The target is a bacterial BrnT family toxin.

Target sequence: MNYEFDPAKNESNLGKHGLSLTDAEGFEWETAIVREDTRMKYAEPRFEATGYIGDRLHVMIYCRRSDAVRVISLRKANKREEKRYAET

Starting minibinder sequence: SEKEELVGLRMGIINGYRATKKQVKKVGDPKFERVLAQLAEDFPKVWALKDAEEFRRASKEYLRVVEENMKLMAQ

The two are predicted to dock like this:
């Protein structure tokens, strides 16, 4: 899995959430729940994945590129998101 | 309730897969790497079942495979 990100988004994510976007490398896709993010009319499709990094659920916003995942933001899941994770 | 049971089974196969992956990587035996690969392939198929009875049966079978192999790796 190839990952990429905008350095400016990485700095913003570090400031807002205390996480580097490089932490996405530990994301467990096999048990992740993915949905398309349709909250806005984006120039390209955005997706929201809820899945584990280590022992903690995270939410990743990303775009798909030919052979890469372009990470836009990464944060820990909140309690509502944790509850919803297995409720589908 | 049925809803609570199904949520419990969903968490069960999530936790079962994740535990198996950790143990397989620790043991490093190709036999169990193949088991892990099969469990990874089966996970989305079981998860996607819409009929509650089919899901219950498939998730319990999934967990049986997890439990048997966790025991074998513990020997």
């Amino acid at each position: 899995m190839n990952y990429e990100f905008d350095p400016a988004k990485n700095e913003s994510n570090l400031g807002k959430h205390g996480l580097s976007l490089t932490d996405a490398e530990g994301f467990e896709w096999e048990t992740a729940i993915v949905r398309e993010d349709t909250r806005m009319k984006y120039a390209e499709p955005r997706f929201e994945a809820t899945g584990y990094i280590g022992d903690r659920l995270h939410v990743m916003i990303y775009c798909r590129r030919s052979d890469a995942v372009r990470v836009i933001s990464l944060r820990k899941a909140n309690k509502r998101e944790e509850k919803r994770y297995a409720e589908t | 309730s049925e809803k609570e049971e199904l949520v419990g089974l969903r968490m069960g196969i999530i936790n079962g897969y994740r535990a198996t992956k950790k143990q397989v990587k620790k043991v490093g035996d190709p036999k169990f790497e193949r088991v892990l690969a099969q469990l990874a392939e089966d996970f989305p198929k079981v998860w996607a079942l819409k009929d509650a009875e089919e899901f219950r049966r498939a998730s319990k079978e999934y967990l049986r495979v997890v439990e048997e192999n966790m025991k074998l790796m513990a020997q």

All structures and effects on binding described here are computed predictions, not measurements.

The predicted consequence of V7W, in the binder's first helix, is about the same binding. Valine rests against target E87; tryptophan keeps that contact, reaches A86 and hydrogen-bonds to the backbone of target K83. Binder R10 and W47 also pick up target T88 and A86, respectively. The extra contacts bring no clear benefit, so the starting design remains the reference, the best so far and the basis for new swaps.

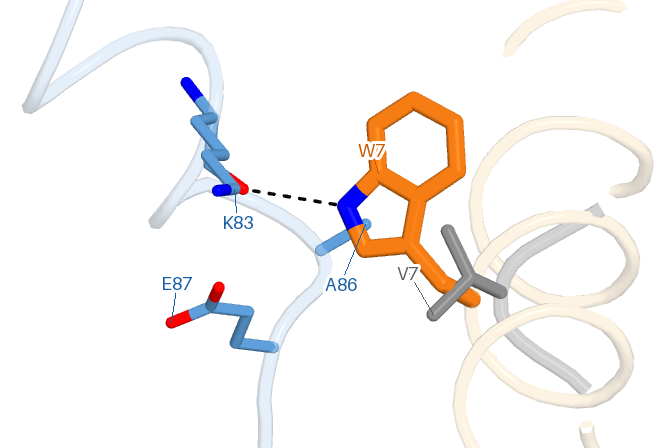
V7W beside target K83, A86 and E87, with the old side chain gray, the new one orange and target residues blue. Only one of the repeated predictions is pictured each time, with dashes for its possible hydrogen bonds; the description keeps to bonds found in a majority of the models.

Carrying A40H, the binder is predicted to bind better than the reference. Alanine at this second-helix position makes no lasting contact, whereas histidine lies against target E30. Its longer, polar side chain plausibly suits an acidic neighbor that alanine cannot reach. This design becomes the reference.

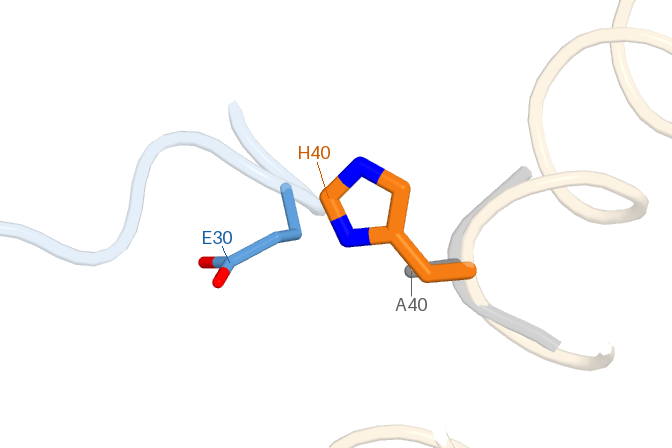
A40H beside target E30.

The next swap modeled is M11E, and it appears to impair binding severely. Methionine, on the first helix, touches target Y85 and A86; glutamate keeps only A86, although binder W47 gains target T88. The likely cost is placing a charge where a nonpolar chain covered the tyrosine. M11 stays.

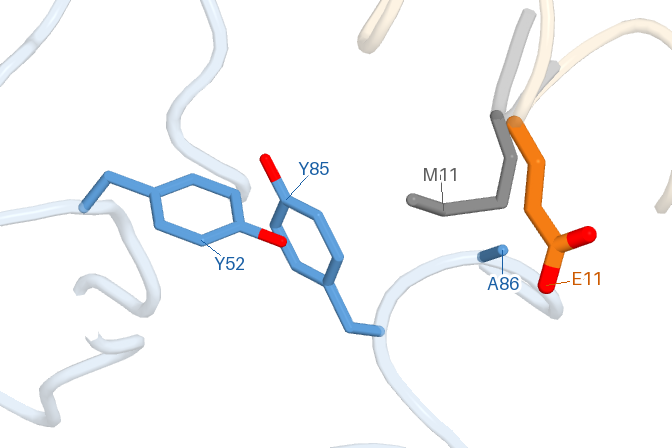
M11E with target Y52, Y85 and A86.

For R10G+M11Q+F43I, the computed verdict is much weaker binding. In the reference, binder R10 meets target A86, M11 meets Y85 and A86, and F43, on the second helix, meets T31. The new design cannot be placed reliably on the target, so its contacts are unknown and no single swap can be blamed. None is kept.

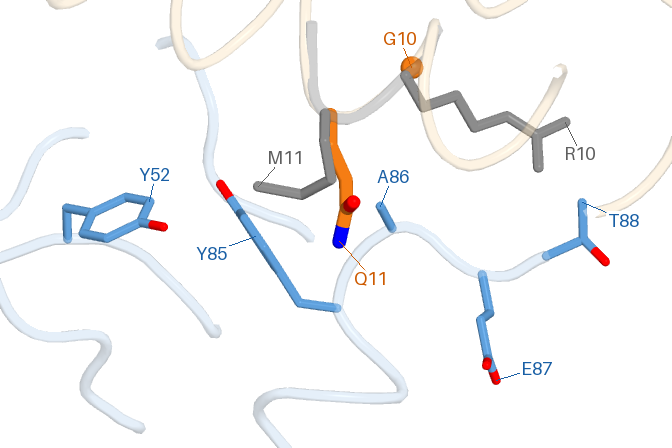
M11Q and R10G laid onto the reference pose, with target Y52, Y85, A86, E87 and T88.

If the binder takes on I14L, its predicted hold on the target weakens greatly. Isoleucine on the first helix sits against target T31 and Y85, and leucine keeps both and adds Y52. Elsewhere, binder M11 loses target Y85, and binder R10 trades its A86 contact for a hydrogen bond to the T88 backbone. Since the two side chains are equal in size, their branching probably matters for the fit. I14 stays.

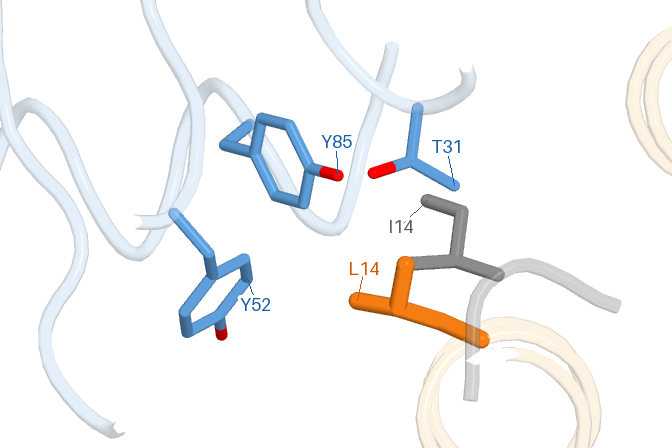
I14L among target T31, Y52 and Y85.

V7M results in weaker predicted binding. Methionine touches target A86 as well as the E87 that valine already reaches. That gain does not explain the decline, though holding a flexible chain in place may carry a cost. The reference is unchanged.

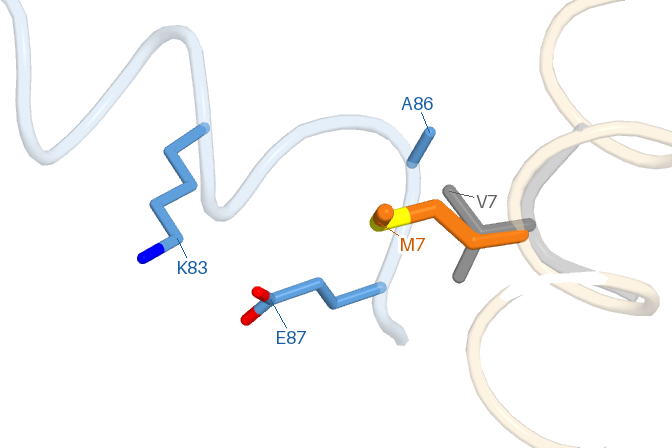
V7M beside target K83, A86 and E87.

With I14T+Y17R+K21R, the binder is expected to bind far less well than the reference. These swaps replace the first-helix residues around target E30 and T31: I14 touches T31 and Y85, Y17 covers E30 and T31, and K21 forms a salt bridge with E30. No dependable pose emerges. Lost nonpolar surface may contribute, but the swaps cannot be judged separately, and all are dropped.

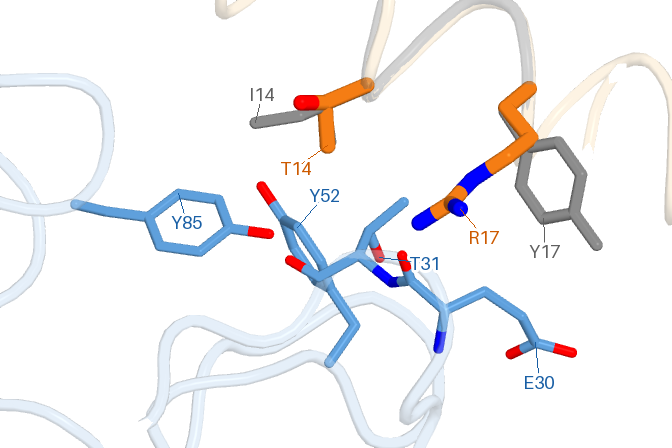
I14T and Y17R laid onto the reference pose, with target E30, T31, Y52 and Y85.

Modeling R18A suggests a large loss of binding. Arginine, on the first helix, forms a salt bridge with target E28, leans on Y52 and hydrogen-bonds to the G54 backbone. Alanine has neither the reach nor the charge for this work, which probably explains why the design finds no convincing position on the target. R18 stays.

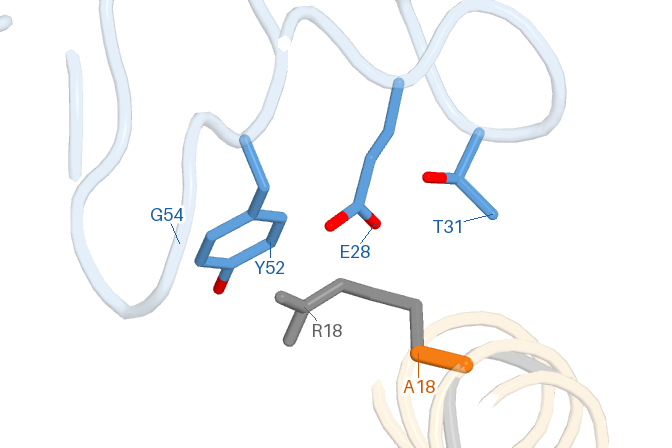
R18A laid onto the reference pose, with target E28, T31, Y52 and G54.

The computed verdict on V7F is that it destabilizes binding. Phenylalanine adds target A86 to valine's E87 contact, and binder W47 also reaches A86. Thus three larger residues at position 7 all add contact without helping. Tryptophan may break even because it alone bonds to the target's K83 backbone. Valine is retained.

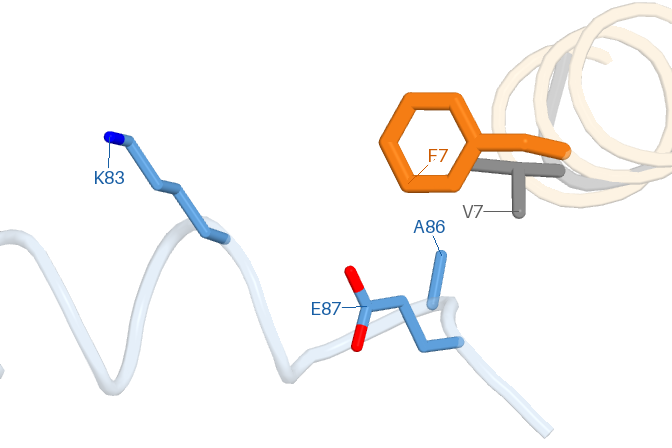
V7F beside target K83, A86 and E87.

If the binder adopts F43Q, its engagement with the target is predicted to improve. Phenylalanine rests on target T31, while glutamine only grazes E30 and T31. Farther away, binder K3 gains a salt bridge with target E87, V7 reaches A86, and R10 hydrogen-bonds to the Y85 backbone. R10 also stops packing against A86, and binder W47 leaves target I33. The local contacts do not explain the gain, which may come from a small shift in how the binder sits. This design, carrying A40H+F43Q, becomes the reference.

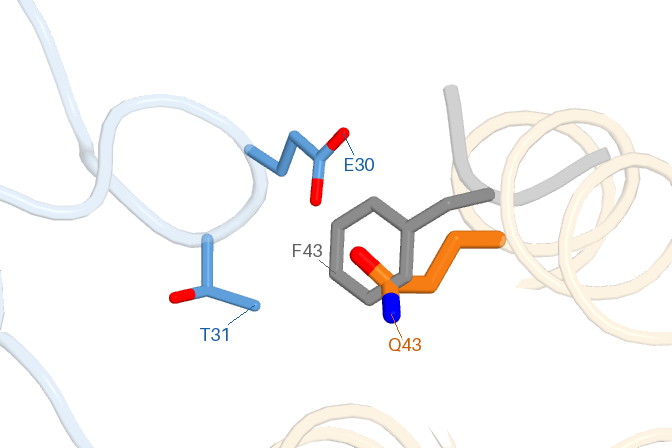
F43Q beside target E30 and T31.

The predicted consequence of R18F is sharply weakened binding. Phenylalanine could in principle pack against target Y52, but it cannot replace arginine's salt bridge to E28 or its hydrogen bond to G54, and no reliable pose is found. Taken with R18A, this suggests that the site needs arginine's polar end and that bulk alone is insufficient. The swap is dropped.

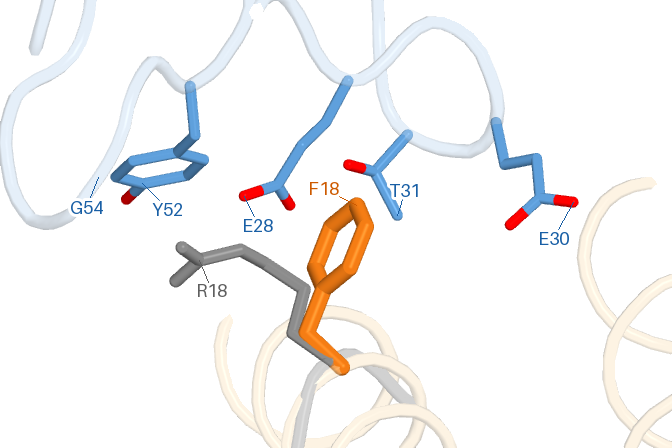
R18F laid onto the reference pose, with target E28, E30, T31, Y52 and G54.

Carrying R10P+I14T+Q43M, the binder falls far below the reference in predicted binding. Beforehand, binder R10 bonds to the backbone of target Y85 and A86 and touches T88, I14 sits on T31 and Y85, and Q43 skims E30 and T31. Afterward, the binder's placement is uncertain. Proline cannot donate those hydrogen bonds and may distort the first helix, but its share of the loss is not isolated. The reference stands.

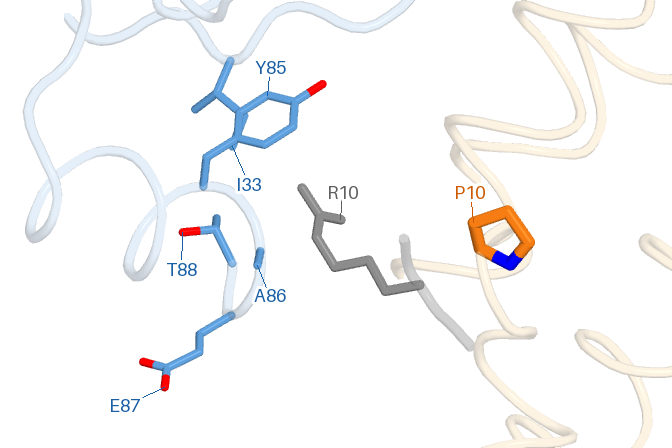
R10P laid onto the reference pose, with target I33, Y85, A86, E87 and T88.

Here the modeled change is V7F+R10Y+K21R, and it appears to damage binding badly. It alters binder V7, which touches target A86 and E87, along with R10's backbone bonds and K21's salt bridge to target E30. There is no trustworthy pose from which to read new contacts. V7F alone is unfavorable in an earlier reference, but that does not settle its role here. None of these swaps carries forward.

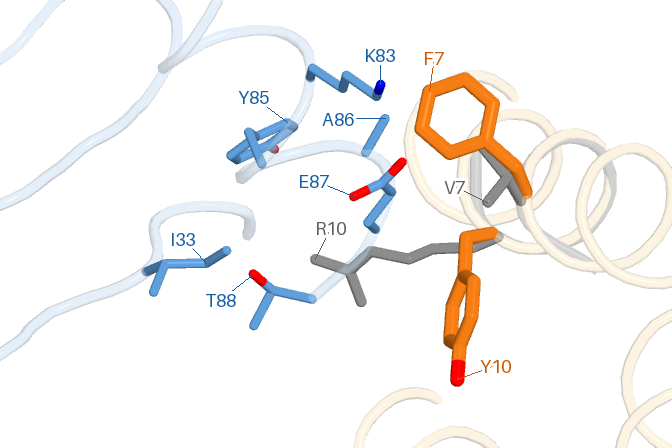
V7F and R10Y laid onto the reference pose, with target I33, K83 and Y85 through T88.

For K21W, the predicted verdict is strongly destabilized binding. Lysine pairs with target E30, whereas tryptophan makes no consistent target contact. The salt bridge between binder K3 and target E87 disappears too. A positive charge near E30 seems to be worth much more than a large ring, and K21 stays.

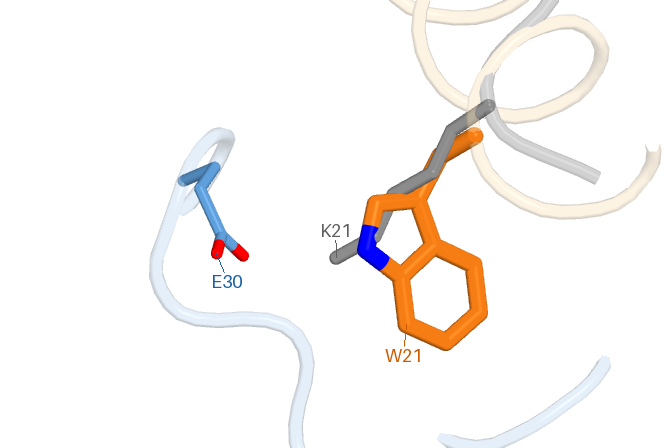
K21W beside target E30.

If the binder takes on Q23R+Q43F+W47R, binding is expected to strengthen. Position 23, on the first helix, has no stable target contact before or after. The restored F43 settles on target T31, which glutamine only brushes. On the second helix, W47 has no lasting contact in the reference, but R47 hydrogen-bonds to the backbones of target T31 and T88. Meanwhile, binder R10 gains target E87 and gives up its bonds to Y85 and A86, and binder V7 loses E87. The R47 bonds are a plausible source of the gain, although that swap is not tested alone. This design becomes the reference.

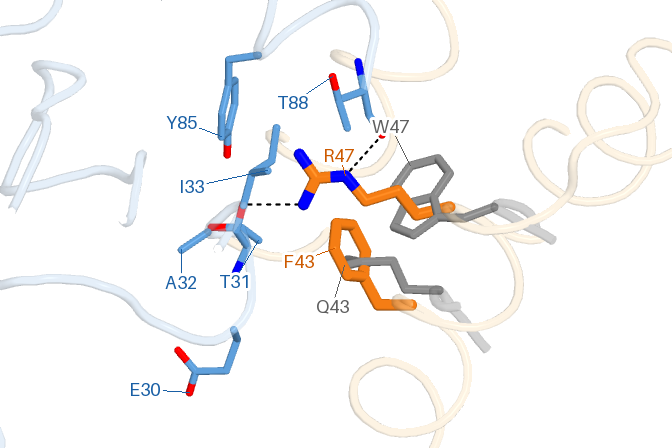
W47R and Q43F with target E30 through I33, Y85 and T88.

R18G+K21G+F43N leads to much weaker predicted binding. It removes the side chains that form salt bridges with target E28 and E30, along with R18's contacts to target Y52 and G54 and the ring resting on T31. The design has no well-defined pose. The loss agrees with the single swaps at binder positions 18 and 21, and glycines may also loosen the helix, but the contributions cannot be separated. The swaps are discarded.

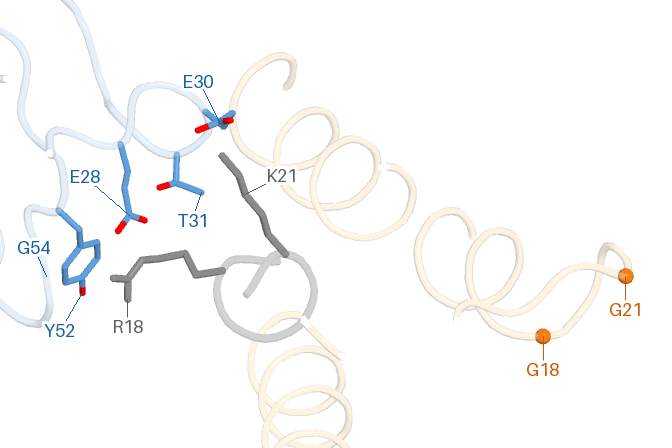
R18G and K21G laid onto the reference pose, with target E28, E30, T31, Y52 and G54.

The best design overall carries Q23R+A40H+W47R, with position 43 back at its original phenylalanine. Its interface is modeled with confidence, and it is predicted to bind far better than the starting design.

Final sequence: SEKEELVGLRMGIINGYRATKKRVKKVGDPKFERVLAQLHEDFPKVRALKDAEEFRRASKEYLRVVEENMKLMAQ

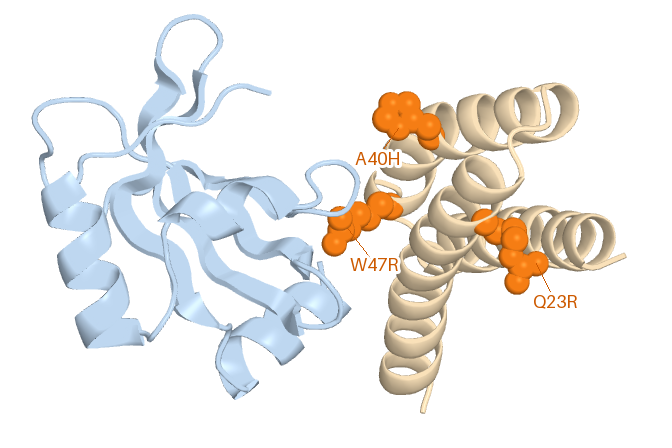
The final complex, with the target pale blue, the binder pale orange and side chains that differ from the start as orange spheres.

Against this target, the predictions favor a nonpolar center flanked by positive charges. Binder M11 and I14 cover target Y85, A86 and T31, and appear to need nonpolar character at 11 and isoleucine's particular shape at 14. Beside them, arginine at binder position 18 engages target E28, Y52 and G54, and lysine at 21 pairs with target E30. Histidine at binder position 40 adds a useful contact to that same glutamate, alongside Y17.

Toward the target's C terminus, the favored design pairs K3 with target E87 and uses arginines at 10 and 47 to bond to the target's backbone, though none of these is tested singly. Binder position 43 accommodates either phenylalanine or glutamine, while valine is enough at 7. The predictions argue against an acid at 11, leucine at 14, loss of the positive charge at 18 or 21, and bulk added at 7 merely to make more contact.